# Exploring a minibinder's interface with a fish interleukin

The target is an interleukin, or one domain of it, from the fish group Characiphysae. Its binding site is mostly helical, with a hydrophobic stretch beside a region rich in arginine.

Target sequence: MSGRRTEQHQYYMDFTPLFLYLVAVILRQARCNLPCTKETVEEVENLLENLPKMKVYDCKLYTPTVSDFTNCSKSMLECFVKETNVLSAEIKENLQKLRRMLGNLIRRMQDKRPPCPVCEVYKEEKAETFLKNLVETLQKMNSLSCSG

The starting minibinder, 93 residues long: MTEDEATELMDQLKGFIVAVKKDIKENPEKKEKHLFNIALIELAIKGMKEDFYDLVEENDDDDEDEKEKKIEKYDKDLDEAHKELLELKKLVQ

Co-folded model of the target and the binder:
Amino acid sequence: MSGRRTEQHQYYMDFTPLFLYLVAVILRQARCNLPCTKETVEEVENLLENLPKMKVYDCKLYTPTVSDFTNCSKSMLECFVKETNVLSAEIKENLQKLRRMLGNLIRRMQDKRPPCPVCEVYKEEKAETFLKNLVETLQKMNSLSCSG
Amino acid sequence: MTEDEATELMDQLKGFIVAVKKDIKENPEKKEKHLFNIALIELAIKGMKEDFYDLVEENDDDDEDEKEKKIEKYDKDLDEAHKELLELKKLVQ
């Protein structure tokens, strides 16, 4: 009996689970299985609806507009996430769920044409405008992921 | 997906990278095959970044410190896999 069989066993690892996983990944992309922004949109819309009931201390937030989406979409959304920390402190609400949901979207994204602007170049806006622009951005993402 | 399944998938990806690296060195003329396998590795890393972090978020028994520790572990493994992917791309050039 030779030692070749042991070495061949190691080199012929059964990668079937990995390839089945890859098929599942491919199928979810081919079916336009959106990284779903609908739940994230609903979360922001709920916050926006409740905003008048909150004591907002006239905070101003660097607010990207949807016009920056095409070339720097990841960096743009990262700026929204950064500014939600400021918003969270101002309205004294835990926005951890929203930040987690945005973080998951960001992991799936790429900037098409870096370098991208730093967040401080964006116009400062009220919380209402900030959240409305975030909704618009997420809705644009939703429309583009299924190649509609 | 379970944490055990995520660990197995990561181990399988590491093994597949090793196997592809060896095949590139032994059969450098088969560039189309190697580029296809490199694309599969890249796709696996992308899919795992989505699935593994969701796995951490879905665990209601973990507090935030435990979740951060698990995220750090997956980040380390996926960053290492990404570095290996870049090395494979250089070897095929």
């Amino acid at each position: 009996m030779s030692g070749r069989r042991t070495e061949q066993h190691q080199y012929y690892m059964d990668f079937t689970p990995l390839f089945l996983y890859l098929v599942a990944v491919i199928l979810r992309q081919a079916r336009c299985n959106l990284p779903c922004t609908k739940e994230t949109v609903e979360e922001v819309e709920n916050l926006l609806e409740n905003l008048p009931k909150m004591k907002v201390y006239d905070c101003k937030l660097y607010t990207p507009t949807v016009s920056d989406f095409t070339n720097c979409s990841k960096s743009m959304l990262e700026c929204f996430v950064k500014e939600t920390n400021v918003l969270s402190a101002e309205i004294k609400e835990n926005l951890q769920k929203l930040r987690r949901m945005l973080g998951n979207l960001i992991r799936r994204m790429q900037d098409k044409r870096p370098p991208c602007p730093v967040c401080e170049v964006y116009k400062e806006e009220k919380a209402e405008t900030f959240l409305k622009n975030l909704v618009e951005t997420l809705q644009k993402m939703n429309s583009l992921s299924c190649s509609g | 997906m379970t944490e055990d399944e995520a660990t197995e998938l990561m181990d399988q990806l590491k093994g597949f990278i090793v196997a592809v690296k060896k095949d590139i060195k032994e059969n450098p003329e088969k560039k189309e095959k190697h580029l296809f396998n490199i694309a599969l590795i890249e796709l696996a890393i992308k899919g795992m970044k989505e699935d593994f972090y969701d796995l951490v978020e879905e665990n209601d028994d973990d507090d935030e410190d435990e979740k951060e520790k698990k995220i750090e572990k997956y980040d380390k493994d996926l960053d290492e896999a990404h570095k290996e992917l870049l090395e494979l791309k250089k070897l095929v050039q």

Every structure and outcome here is computed, and none comes from an experiment. Each mutant is made from and compared with the template, the best design so far. Swaps are always in the binder, and target residues are marked as such.

## Helices 1 and 2 and their surroundings

How would binding shift with Q12→Y + F16→M + K46→T + Y53→Q? Q12 hydrogen-bonds to the backbone of target D14 and L18, F16 rests against target F15, L18 and F19, K46 grazes target Q29, and Y53 meets target R107.

Binding is predicted to weaken, so the template stays. The mutant cannot be placed reliably, and no single swap can be blamed.

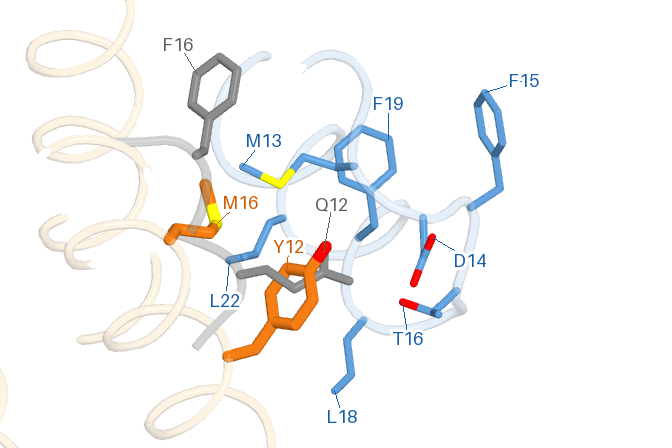
Q12→Y and F16→M near target D14, F15, L18 and F19, with old side chains gray, new ones orange and target residues blue. Dashes in these pictures mark polar contacts in a single prediction; the text follows the consensus of the predictions, so the two can differ.

Does F16→R + E50→R + D51→G + E57→L give the target a stronger partner? F16 covers the hydrophobic stretch, E50 and D51 form salt bridges with target R28, and E57 pairs with target R100.

No, the prediction is a far weaker one, with no dependable pose. Stripping away acids that face arginines and putting a charge against nonpolar residues are both plausible causes.

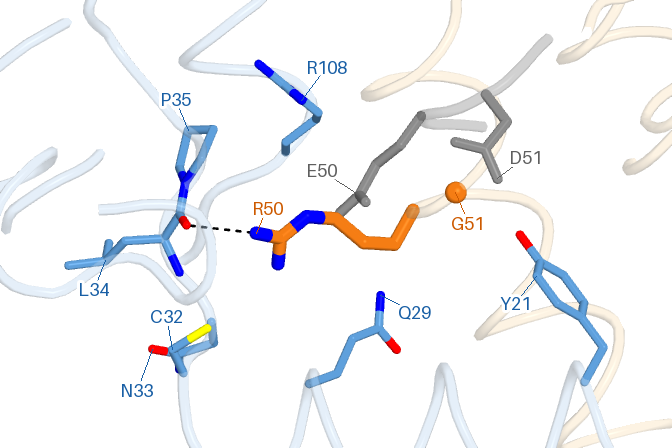
E50→R and D51→G near target Y21, Q29 and R108.

Is K33→E, at a position with no lasting target contact, worse at binding than the template?

No, they are computed to be comparable, and the swap is not kept. The glutamate finds no stable partner either, although E64 now leans on target Q96.

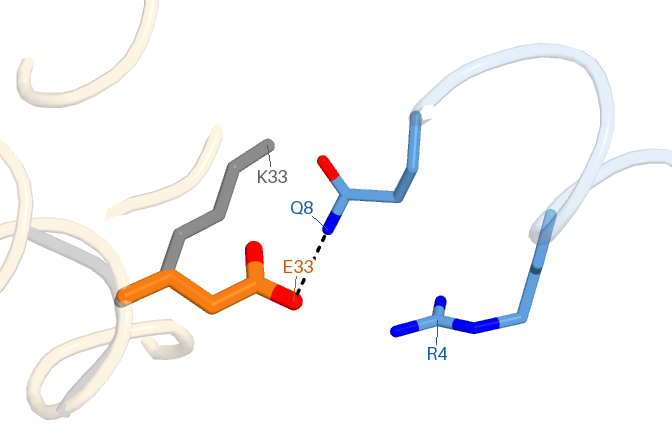
K33→E near target R4 and Q8, with the old binder overlaid on the new pose.

Would L13→I + G47→M + E50→Q + E64→F make binding worse or better? The G47 backbone hydrogen-bonds to target Y21 and R28, E50 pairs with that arginine, and L13 and E64 skim target L18 and Q96, respectively.

Worse, by prediction. I13 settles against target L18, M47 against target Y21 and V25, and F64 against target Q96 and R100. However, positions 47 and 50 both lose their bonds to target R28, which may outweigh the added packing.

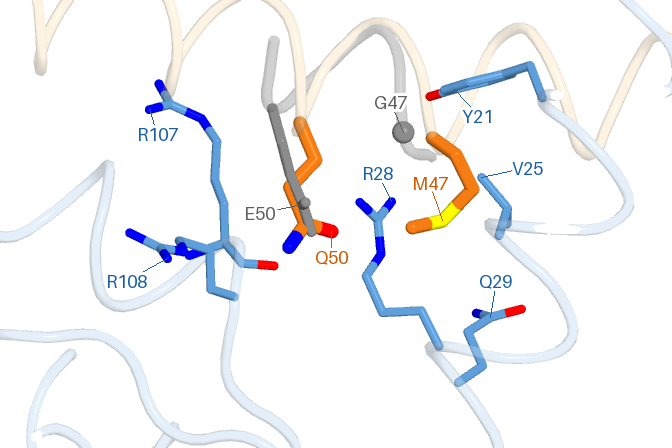
G47→M and E50→Q near target Y21, V25, R28 and R108.

Should we expect improvement from L43→N, which replaces a leucine nestled against target L22, V25 and I26?

No, expect no meaningful change, so the leucine stays. Asparagine only brushes those residues, suggesting that this bit of hydrophobic packing is dispensable.

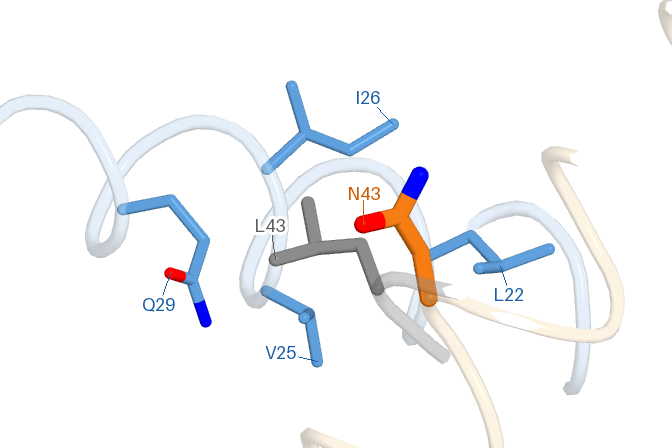
L43→N near target L22, V25, I26 and Q29.

## Around the target's arginines and tyrosines

How does K33→E + K49→Y + Y53→F + E68→D compare with the template? K33 and E68 have no regular partners, while Y53 lies against target R107 and K49 just reaches it.

It outperforms the template in predicted affinity, and all four swaps carry forward. Y49 lies along target R107, F53 meets target N104 and R107, and E33 grazes target Y12. D68 hydrogen-bonds to target Q96 and forms a salt bridge with target R100. Aromatic rings and acids both suit arginine, which may explain the gain, though no swap can be credited alone.

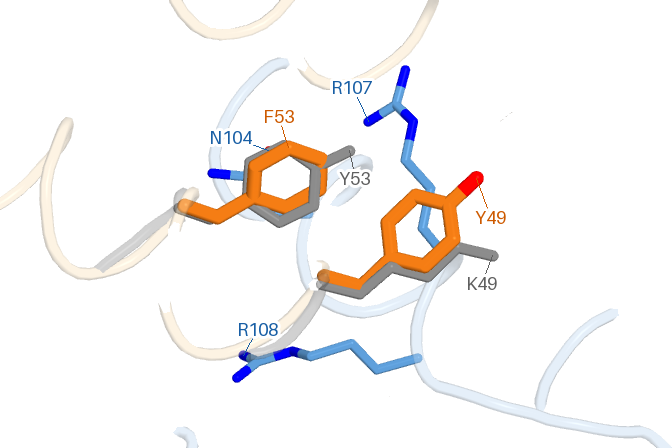
Y53→F and K49→Y near target N104, R107 and R108, with the old binder overlaid on the new pose.

What happens to binding with E57→K, where the glutamate pairs with target R100 and hydrogen-bonds to target N104?

It weakens in the model, so E57 stays. Lysine holds no lasting contact, the pose shifts, and F53 leaves target R107. A positive charge probably sits poorly near the arginine that the acid engaged.

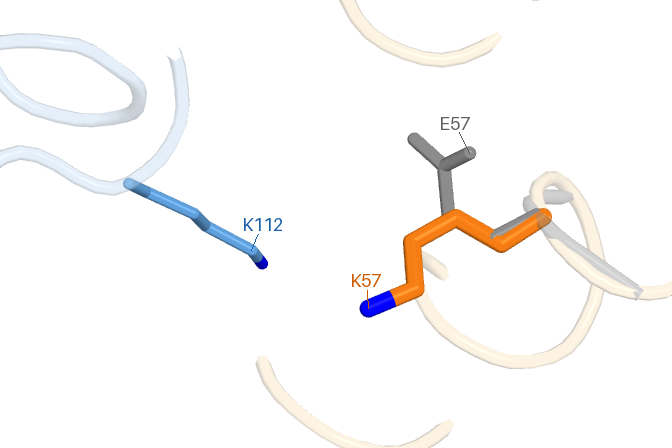
E57→K and target K112, with the old binder overlaid on the new pose.

Is a stronger partner made by D51→E, lengthening an acid that hydrogen-bonds to target Y21 and pairs with target R28?

No, an equivalent one is predicted, and D51 remains. Glutamate makes the same polar bonds, so the extra length appears to be tolerated.

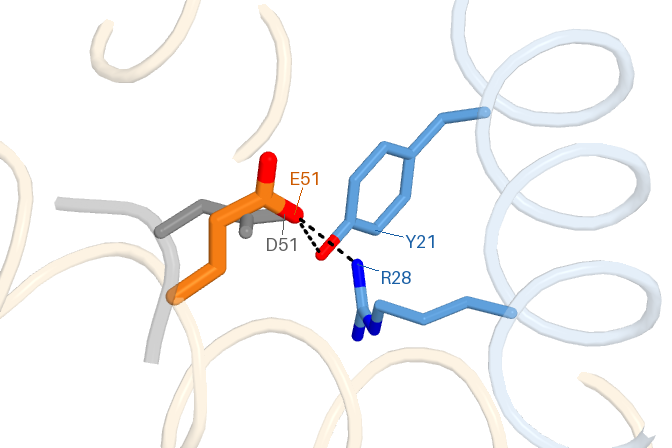
D51→E beside target Y21 and R28.

Does D23→M, replacing an aspartate hydrogen-bonded to target Q8 and Y12, bind worse than the template?

No, the two are comparable in the model, and the template is unchanged. Methionine finds no steady partner, while E50 gains a salt bridge to target R108 and Q12 engages target L18. The lost bonds may be minor, or offset by these gains.

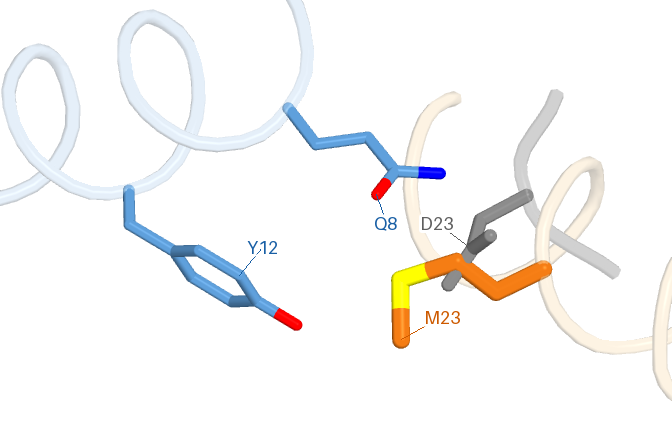
D23→M near target Q8 and Y12.

## Helix 3 and the central contacts

Would I71→T, where isoleucine rests against target R100, hurt binding or help it?

It is predicted to help, and T71 joins the template. Threonine touches the same arginine, so the contacts do not explain the gain. A smaller, polar side chain may simply suit these charged surroundings.

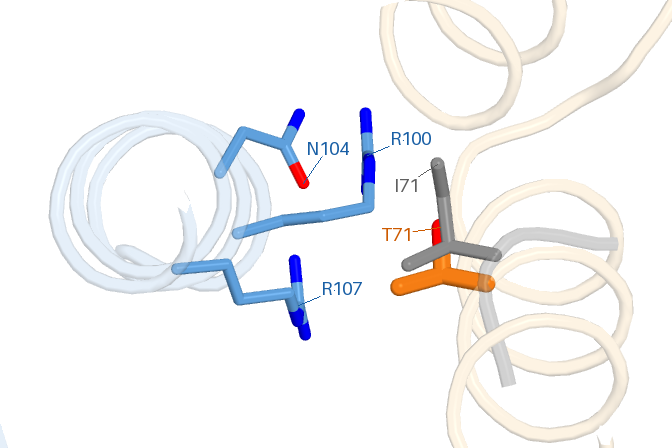
I71→T near target R100, N104 and R107.

If we introduce N37→K + E50→N + E64→D + T71→F, should the binder improve? N37 skims target Y12, E50 pairs with target R28, and E64 pairs with target R100, which T71 also touches.

No, a decline is expected. D64 keeps the salt bridge, F71 spreads over target R100, G103 and N104, and K37 has no stable contact. N50 hydrogen-bonds to target R108 but gives up target R28, one possible cause among several.

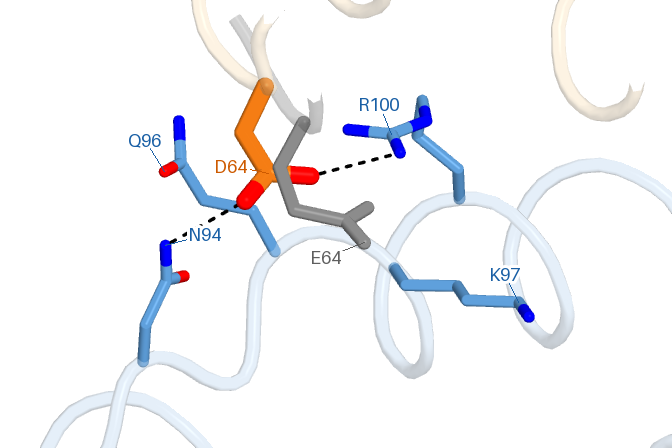
E64→D near target N94, Q96, K97 and R100.

How does G47→Q measure up, adding a side chain where the backbone hydrogen-bonds to target Y21 and R28?

Its computed affinity falls short of the template's. Glutamine presses against target Y21 and V25, but target R28 loses both the backbone bond and its salt bridge with E50, and A44 leaves target L22. Methionine here also lost that backbone bond, suggesting that bulk prevents a close approach.

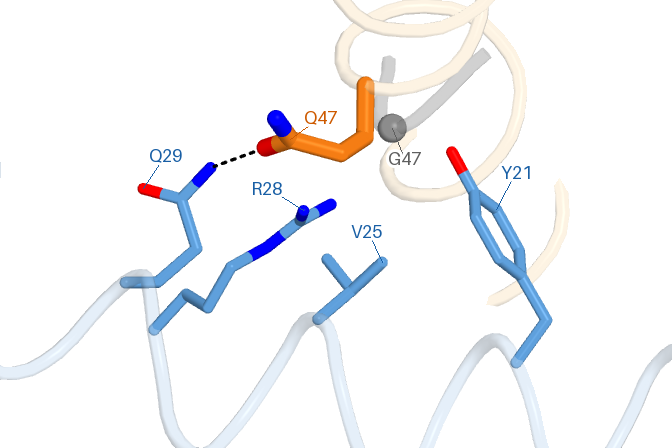
G47→Q near target Y21, V25, R28 and Q29.

How would binding respond to Q12→R + L43→F + Y49→R + D68→P? Q12 bonds to the backbone of target L18, L43 touches target I26, Y49 lies along target R107, and D68 holds target Q96 and R100.

It is predicted to weaken greatly, and no trustworthy pose emerges. Proline may disrupt helix 3, and the new arginines may be repelled by the target's own, but the effects cannot be separated.

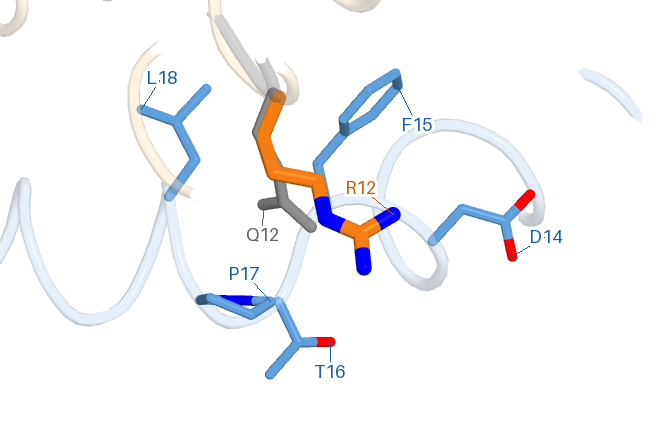
Q12→R near target D14, F15, P17 and L18, with the mutant overlaid on the earlier design's pose.

Does the target gain a stronger partner from E64→Q, where glutamate touches target Q96 and K97 and forms a salt bridge with target R100?

No, a far weaker one, according to the prediction. Glutamine still touches target Q96 but offers target R100 only a hydrogen bond, and E50 loses its bridge to target R28. Since the side chain hardly changes size, the missing charge is the likely cause.

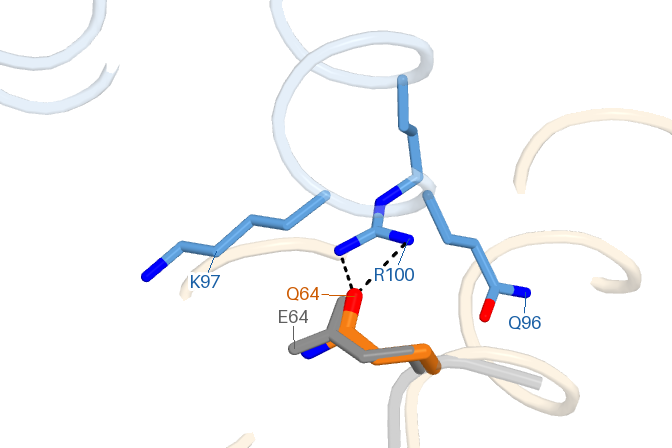
E64→Q near target Q96, K97 and R100.

## The rim and the aromatic residues of the site

Is E8→R, at a glutamate that scarcely reaches target P17, a poorer binder than the template?

No, modelled binding is comparable, and E8 stays. Arginine makes fuller contact with the proline, apparently to little effect.

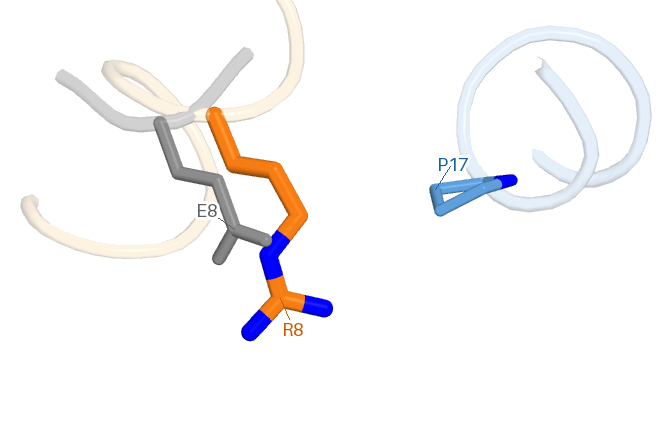
E8→R beside target P17.

Would binding be worse or better with D75→N, which neutralizes an aspartate paired with target R107?

Better, in the prediction, and N75 enters the template. Asparagine stays against the arginine without the salt bridge. Elsewhere, K67 no longer holds its positive charge close to target R100. That relief may contribute, but the contacts at position 75 do not explain the gain.

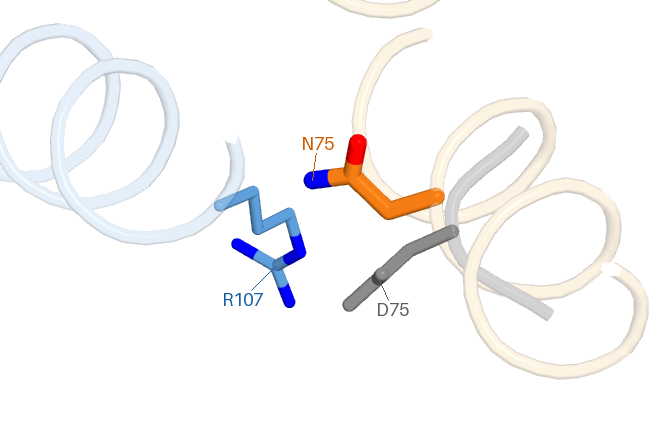
D75→N beside target R107.

Can we expect a gain from A19→Y, enlarging an alanine that touches target Y11 and F15?

No, little change is expected, and alanine is retained. Tyrosine contacts only target F15, and Q12 loses its bond to the backbone of target L18. The larger ring seems to add nothing overall.

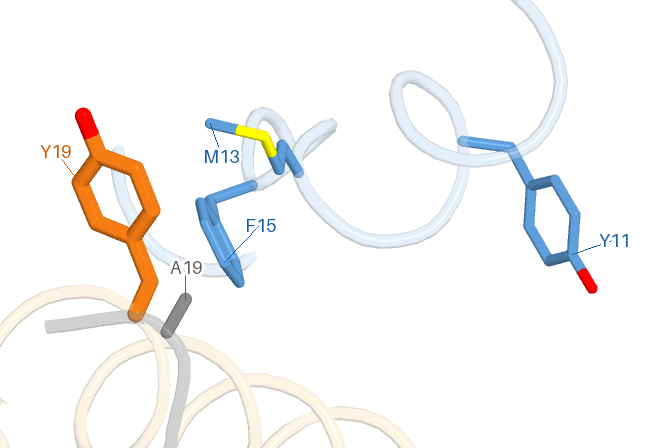
A19→Y near target Y11, M13 and F15.

Where does D51→V stand against the template, given that aspartate hydrogen-bonds to target Y21 and pairs with target R28?

It matches the template closely in predicted affinity and is not adopted. Valine merely brushes target Y21 and V25. The pose shifts, bringing E5, E8 and L9 against target L18 as Q12 leaves target D14, F15 and P17. The new packing may compensate for the lost bonds.

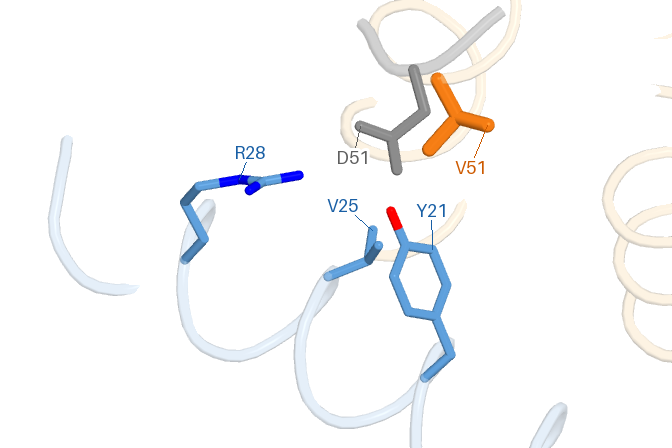
D51→V near target Y21, V25 and R28.

## The whole interface

The best design carries K33→E + K49→Y + Y53→F + E68→D + I71→T + D75→N. It is predicted to bind far better than the start, with a confidently modelled interface.

Its sequence: MTEDEATELMDQLKGFIVAVKKDIKENPEKKEEHLFNIALIELAIKGMYEDFFDLVEENDDDDEDEKDKKTEKYNKDLDEAHKELLELKKLVQ

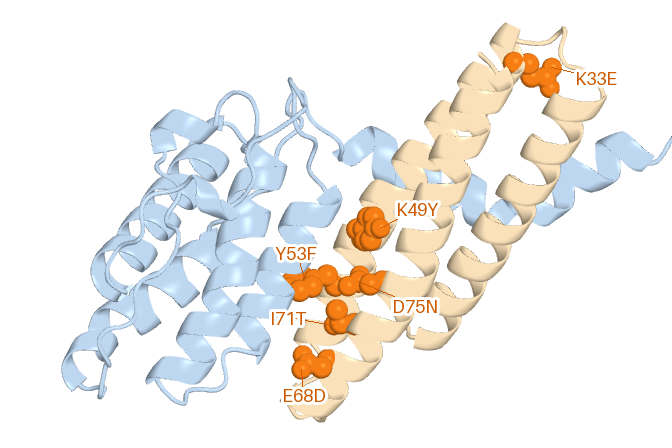
The final complex, with the target pale blue, the binder pale orange and side chains that differ from the start as orange spheres.

What does this target want from a binder? The predictions favor acids facing target R100. The evidence is clearest for E64 and E57, with D68 joining them and threonine preferred to isoleucine at 71. They also favor glycine at 47 and an intact bridge from E50 to target R28, whose loss repeatedly accompanies a decline. Not every salt bridge helps, however: neutral asparagine is preferred at 75, and position 51 accepts glutamate or valine.

In the best model, Q12 bonds to the target's backbone, while L9, F16, L40, A44 and M48 cover the hydrophobic stretch around target F15, Y21 and L22. Aromatic Y49 and F53 lie against the target's arginines. None of these is tested alone, so their individual worth is uncertain. The single swaps at 8, 19, 23, 33 and 43 make little difference.

Above all, the predictions favor avoiding bulk at 47, a positive charge at 57 and loss of the negative charge at 64.